Student: A lone glutamate sits among the many isoleucines of this site on a CoA-binding domain-containing protein. The binder is a nanobody, and both chains are numbered sequentially, with no antibody scheme.

Target: MSILVNKFSKIIVQGFTGKEGSFHSKKMISYGTPIIGGVTPGKGGKTHLGKPVFNTVEEAVKKLNANVSIIFVPPMFAYDAIIESIDSGIKIIVCITEGIPISDMLKIKNYINFKKK

Starting nanobody: DVQLVESGGGLVQAGGSLGLSCAASGTVTSINIMGWYRQAPGKQREMVATSSSGGSTNYADSAKGRFTISRDNAKNTVYLQMNSLKPEDTAVYYCNYVSLVIELKDFLYWGQGTQVTVSS

A model of the two together, with the target as the first chain:
Amino acid sequence: MSILVNKFSKIIVQGFTGKEGSFHSKKMISYGTPIIGGVTPGKGGKTHLGKPVFNTVEEAVKKLNANVSIIFVPPMFAYDAIIESIDSGIKIIVCITEGIPISDMLKIKNYINFKKK
Amino acid sequence: DVQLVESGGGLVQAGGSLGLSCAASGTVTSINIMGWYRQAPGKQREMVATSSSGGSTNYADSAKGRFTISRDNAKNTVYLQMNSLKPEDTAVYYCNYVSLVIELKDFLYWGQGTQVTVSS
Repeated sequence: MSILVNKFSKIIVQGFTGKEGSFHSKKMISYGTPIIGGVTPGKGGKTHLGKPVFNTVEEAVKKLNANVSIIFVPPMFAYDAIIESIDSGIKIIVCITEGIPISDMLKIKNYINFKKK
Repeated sequence: DVQLVESGGGLVQAGGSLGLSCAASGTVTSINIMGWYRQAPGKQREMVATSSSGGSTNYADSAKGRFTISRDNAKNTVYLQMNSLKPEDTAVYYCNYVSLVIELKDFLYWGQGTQVTVSS
């Protein structure tokens, strides 16, 4: 995987305990990707793949100093997941989810521009 | 910043073919979606076809079976082969680039557009 992260990144996964999040996180961990935790609402306090699970991105940032979020939620939830990461201070968001409507991506662009002010 | 340069538009008779290309340059990322949208006079911009850097493609129903999107990841270039063109395909065709690595800056870009006109 040729993404803009390195071994010093503090990566969390949104959709961590879902089917796609579990499958891809296991592979990333085996390749040495520094996954330090994940977010699945309602499952905070549990452990998954040897990593802590949080209910929110904000909690994960505060507890783990996460700086990268990788998103594996279904496309209908991707907009909200990206906004949550932005609002929590995540600086790099890698959105793996395919099928996100361009209208949602335009709203995210506008939201980022609004936050700059 | 990403710049998009479209080419290949023009005038063609119904039943004919055109190939469009769009090259992205600048601060491109390895995880992205490129695609083609079109806008006819008085209509909203609509998706025609998209291609992810991972190889997934998506087509509007109006394009299926007639249009083919392809890409060259090494050149950050996307192509749209349009066959069996109809007058209703007349529109300005826009290249779109979306970085899926969002660094709290602009990640979504449009080209200037290229006119495709299909005469009957």

How do they meet?

Tutor: Every structure and change in binding here is a computer prediction, not a measurement. The nanobody's CDR3 loop pairs with the target strand holding I93 and C95 and leans on the helix around target M105 and K109. CDR2 reaches that glutamate, target E98. We compare each variant with the reference, the best design so far.

Student: What does L100V/E103A/D106N/F107M in CDR3 do?

Tutor: It ranks far lower, with no reliable binding arrangement. In the reference, binder L100 rests against target C95, and F107 covers target M105, I108, K109 and I112, while E103 and D106 only graze the surface. Weakening both hydrophobic contacts could be the cause, but the mutations cannot be judged separately.

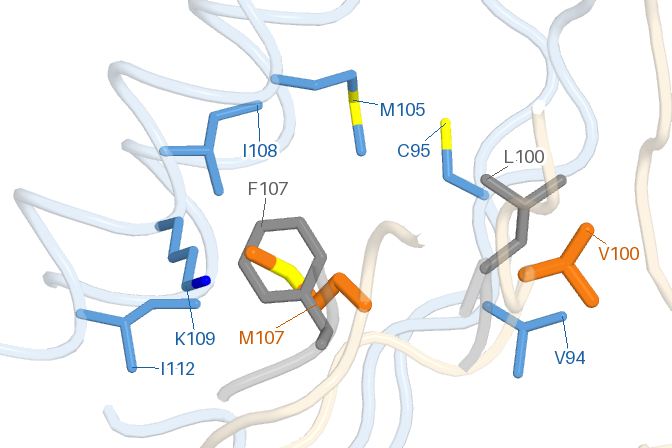
F107M and L100V near target C95, M105 and I112, with old side chains gray, new ones orange and target residues blue. Here and below, any dashes link polar atoms that lie close in one sampled model; the description keeps to bonds found in a majority of the models.

Student: And F107Y alone?

Tutor: That ranks lower. Tyrosine keeps the ring's helix contacts and adds hydrogen bonds to the backbone of target M105 and K109. Perhaps these do not repay the cost of taking a hydroxyl out of water and into a greasy patch.

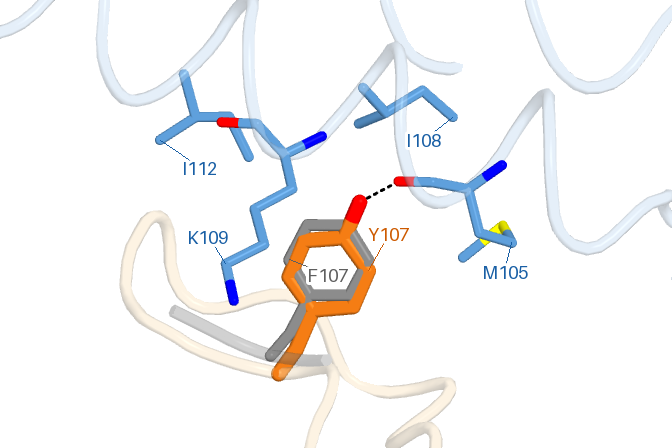
F107Y with target M105, I108, K109 and I112.

Student: What about I31A in CDR1?

Tutor: It also ranks lower. The isoleucine lies against target I3, whereas alanine makes no lasting contact. Binder W110 picks up target I102, but binder L100 loses its side-chain contact with target C95, so bulk at 31 may help seat CDR3.

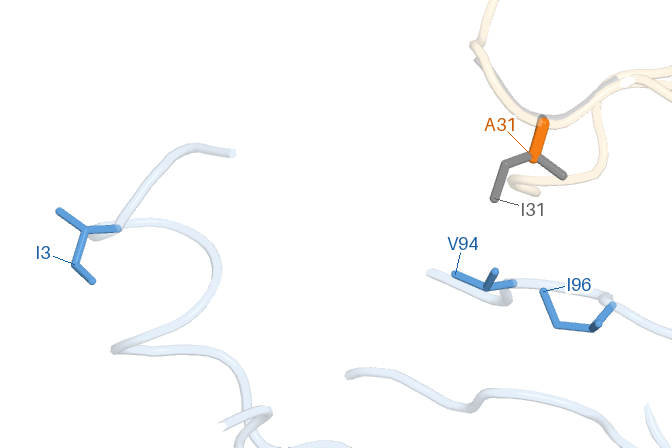
I31A with target I3, V94 and I96.

Student: How does L108I in CDR3 fare?

Tutor: It ranks higher and becomes the reference. Leucine touches target I102, M105 and L106, with a backbone hydrogen bond to K109. Isoleucine keeps M105 and L106, gives up I102 and that bond, and nestles against K109. Its shape may suit the helix better, though the contacts do not make the gain obvious.

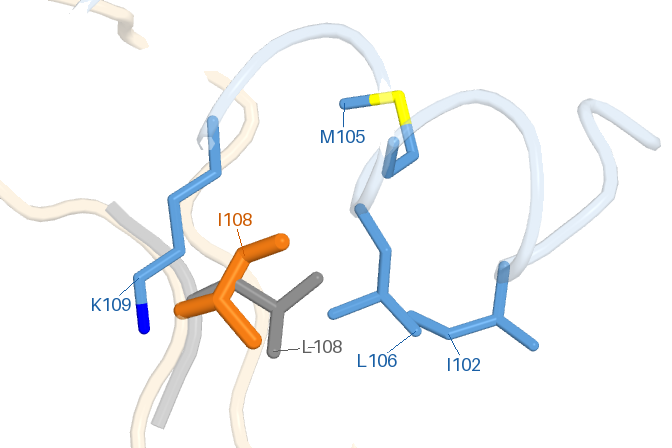
L108I with target I102, M105, L106 and K109.

Student: What happens with L100H/I102V/L104I/I108L?

Tutor: The variant ranks far lower, and its placement is uncertain. Besides undoing L108I, it puts a polar ring where binder L100 meets target C95, shortens binder I102 against target I82, and reshapes L104 against target I86, K91 and I112. Any of these could disturb the loop's fit.

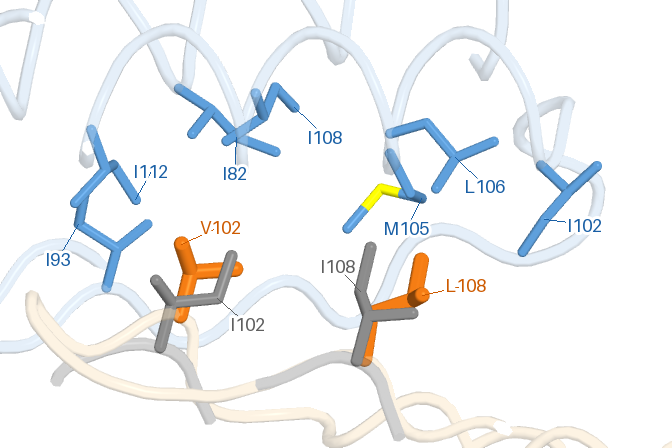
I102V and I108L with target I82, I93, M105 and L106.

Student: Does S56A in CDR2 change anything?

Tutor: The ranking is essentially unchanged, so we keep serine. In this reference it only brushes target E98, as does alanine, which suggests the hydroxyl contributes little.

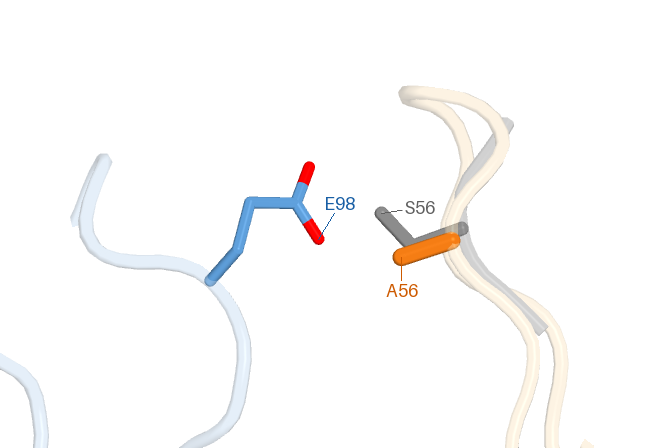
S56A beside target E98.

Student: And E103L in CDR3?

Tutor: Lower than the reference. Glutamate skims target K91 and I92, while leucine settles against target L4 and I92, and binder L104 gains a backbone hydrogen bond to target K116. The added contacts do not explain the drop; this position may simply prefer a polar side chain.

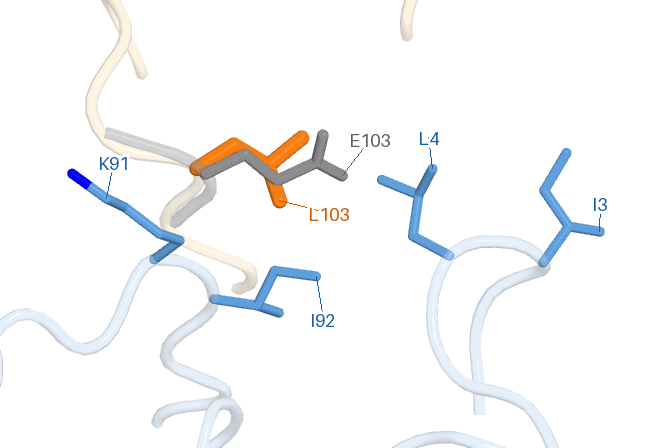
E103L with target L4, K91 and I92.

Student: What does I108T do?

Tutor: It ranks lower. Threonine keeps target L106 and K109 and hydrogen-bonds to the latter, but loses M105. Binder I102 also leaves target I82, although binder I33, T50 and V98 gain contact with target I102. Threonine branches like isoleucine, so branching alone seems insufficient without the nonpolar bulk.

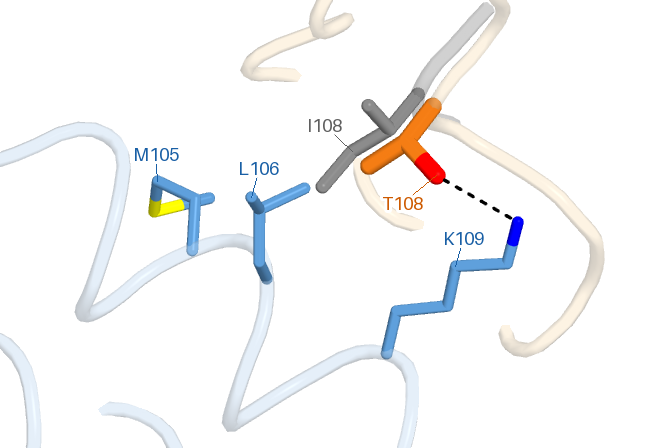
I108T with target M105, L106 and K109.

Student: How about L100I?

Tutor: That one ranks far lower. The backbone hydrogen bond to target C95 survives, but the side chain no longer rests on it, and a new contact between binder I108 and target I102 does not compensate. Isoleucine branches closer to the backbone and may fit poorly here. I31A loses the same C95 contact at less cost, so that loss is probably only part of the reason.

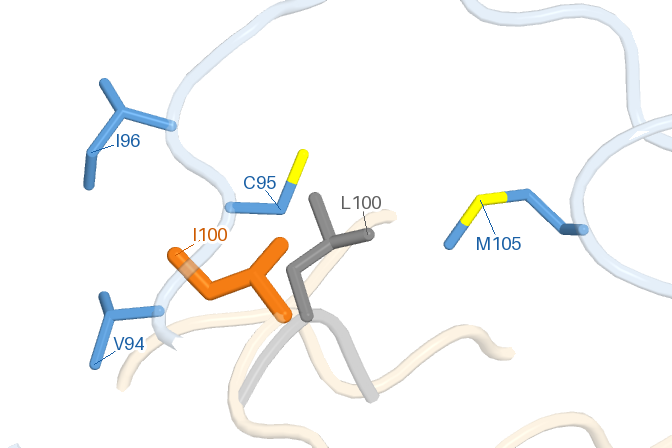
L100I with target V94, C95, I96 and M105.

Student: What comes of S52Y in CDR2?

Tutor: It ranks higher, and we carry it forward with L108I. Serine offers a hydrogen bond to target E98. Tyrosine instead lies across target E98 and G99 and hydrogen-bonds to the backbone of I100. Glycine has no side chain, which probably lets the ring sit close.

Elsewhere, binder G54 gains a backbone hydrogen bond to target E98, binder L100 reaches target M105, and binder I33 replaces Y37 against target I102.

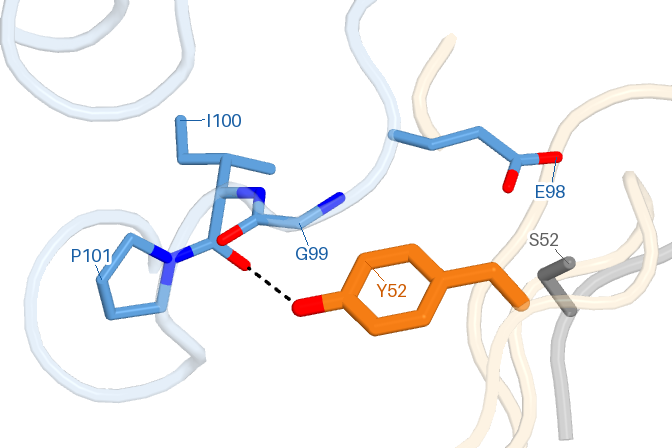
S52Y with target E98, G99, I100 and P101.

Student: And E103R?

Tutor: It ranks about level, so glutamate stays. Both side chains lie against target I92. Binder S56 gains contact with target E98, while backbone hydrogen bonds from binder G54 and L104 disappear. Given E103L, the position seems to favor a long polar residue of either charge.

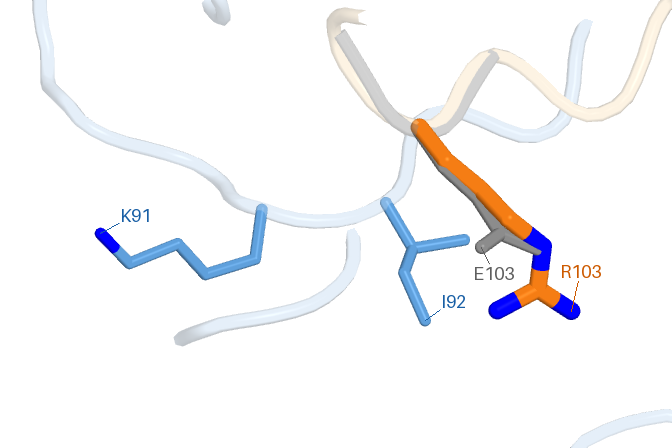
E103R with target K91 and I92.

Student: What about V101A in CDR3?

Tutor: The variant ranks lower. Valine sits against target V94, but alanine only grazes target L4, I93 and V94, and binder S56 meeting target E98 does not make up for it. Valine also favors strand geometry, which may support the backbone pairing on either side.

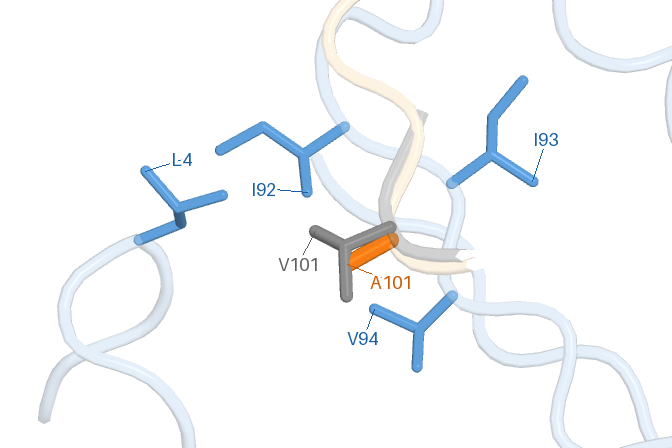
V101A with target L4, I92, I93 and V94.

Student: How does I33T/Y52S/V101I/K105S compare?

Tutor: It ranks lower. Binder T33 loses target I102, which Y37 picks up. S52 trades the ring's contacts for a hydrogen bond to target E98, and I101 no longer sits against target V94. Position 105 hardly reaches target K116 either way, while binder L100 loses its side-chain contacts with target C95 and M105. Undoing S52Y plausibly contributes, but the blame cannot be divided.

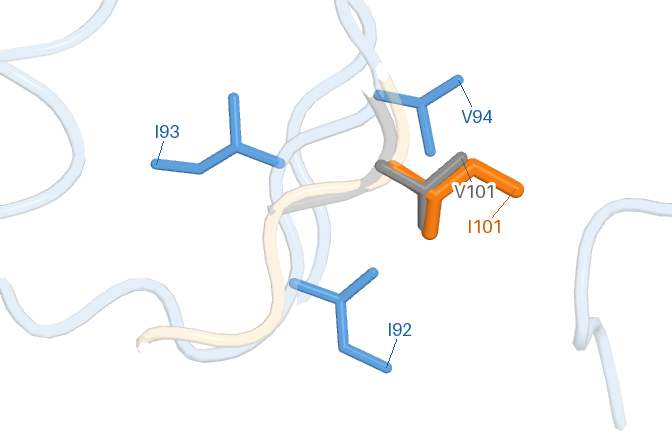
V101I with target I92, I93 and V94.

Student: And Y52G/V98R/S99L/L104P?

Tutor: Far lower, with no dependable model of the complex. It removes the Y52 ring, puts a charge where binder V98 meets target M105, and enlarges S99 nearby. Proline also replaces the leucine against target I86 and I112, and cannot donate a backbone hydrogen bond. Each is a possible cause.

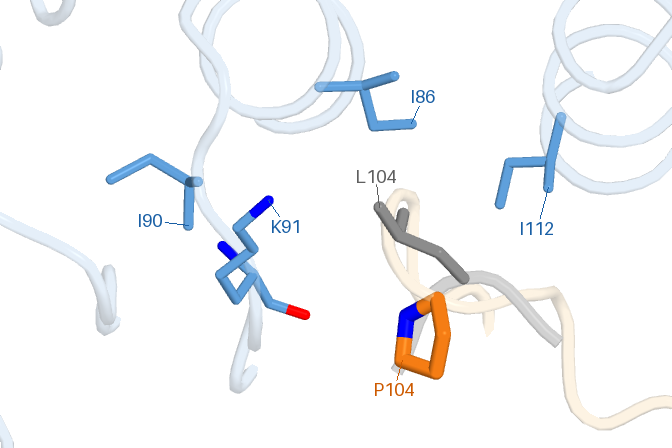
L104P, with the variant laid onto the earlier design's pose, near target I86, K91 and I112.

Student: What does Y52F/S99R/L100I/L104V give?

Tutor: This too ranks far lower, without a trustworthy pose. It includes L100I, which is costly alone and might be enough. Phenylalanine lacks the hydroxyl that can reach the target I100 backbone, arginine adds charge near target M105, and valine has less reach toward target I86 and I112, but none of those is isolated.

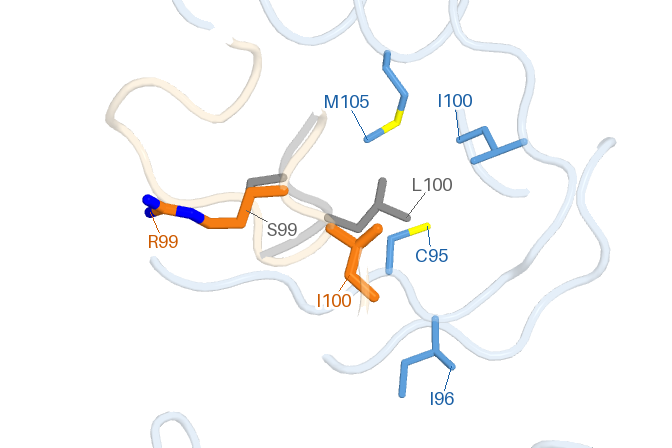
L100I and S99R with target C95, I96, I100 and M105.

Student: What about I31L/I33Q/G54R/S56Y, across CDR1 and CDR2?

Tutor: It ranks higher, and all four mutations enter the reference. Glycine 54 offers only a backbone hydrogen bond to target E98. Arginine forms a salt bridge with E98, lies along target I96 and hydrogen-bonds to its backbone. Binder Y56 swaps serine's hydrogen bond to E98 for ring contact with target E98 and G99.

Binder L31 touches lightly, as I31 does in the previous reference, and Q33 yields target I102 to Y37. Binder V98 and L100 lose target M105, and V101 loses target V94. The CDR2 gains may outweigh these losses, though no single mutation can take the credit.

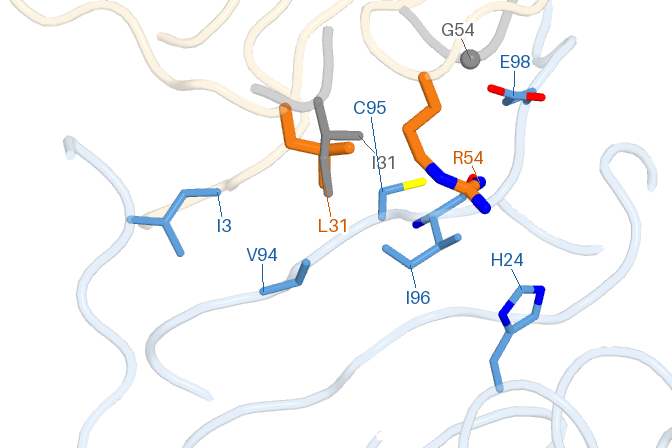
G54R and I31L with target I3, H24, I96 and E98.

Student: And R54E?

Tutor: It ranks far lower. The salt bridge and the contacts with target I96 vanish, leaving a glutamate that only brushes target E98. Like charges probably repel. This supports arginine over an acid here, without showing how much it adds over glycine.

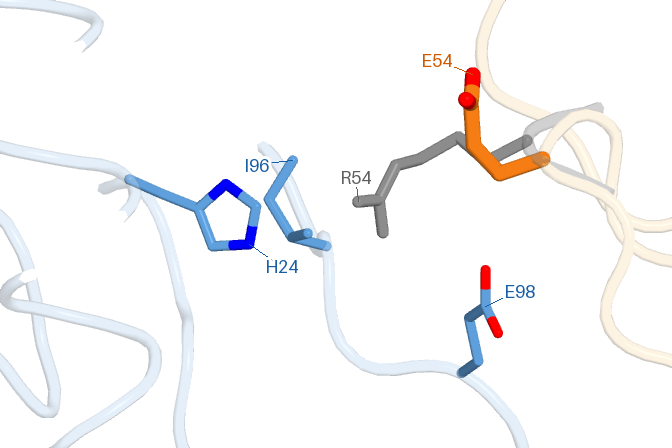
R54E with target H24, I96 and E98.

Student: What does G55R in CDR2 do?

Tutor: It ranks lower. Glycine is just within reach of target E98, but arginine finds no stable partner. Binder R54 shifts its packing from target I96 to E98, while binder L31 gains target I96 and V98 regains target M105. The loop may need glycine's flexibility to position its neighbors.

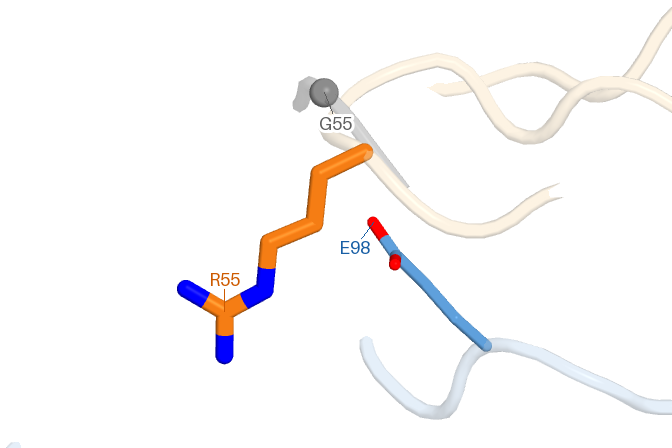
G55R near target E98.

Student: Which design is best overall?

Tutor: The one carrying I31L/I33Q/S52Y/G54R/S56Y/L108I. It ranks far higher than the start, and its interface is predicted with confidence.

Final nanobody: DVQLVESGGGLVQAGGSLGLSCAASGTVTSLNQMGWYRQAPGKQREMVATSYSRGYTNYADSAKGRFTISRDNAKNTVYLQMNSLKPEDTAVYYCNYVSLVIELKDFIYWGQGTQVTVSS

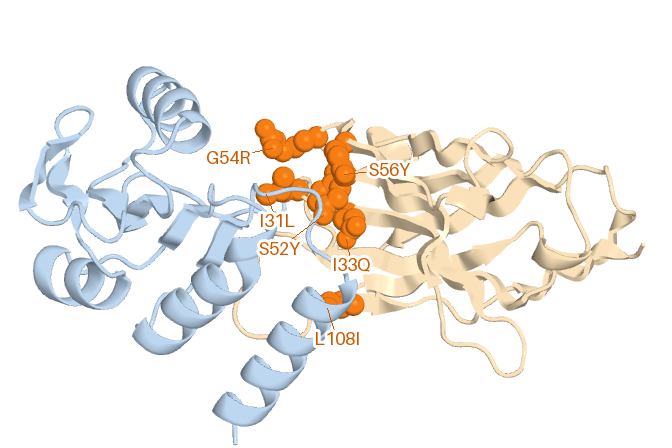
The final complex, with the target pale blue, the binder pale orange and side chains that differ from the start as orange spheres.

Student: So what does this target want from a binder?

Tutor: The predictions favor a hydrophobic CDR3 whose L100 and I102 pair by backbone with target C95 and I93. They favor leucine at binder 100 and valine at 101, and the best design keeps I102 against target I82 and L104 against target I86 and I112. Along the target helix, phenylalanine at binder 107 and isoleucine at 108 do best, with framework Y37 covering target I102.

Around target E98, they favor tyrosine at binder 52, together with arginine at 54 and tyrosine at 56, while 55 stays glycine. They disfavor an acid at binder 54, isoleucine at 100, alanine at 31 or 101, leucine at 103, and hydroxyls at 107 or 108, even where these add hydrogen bonds.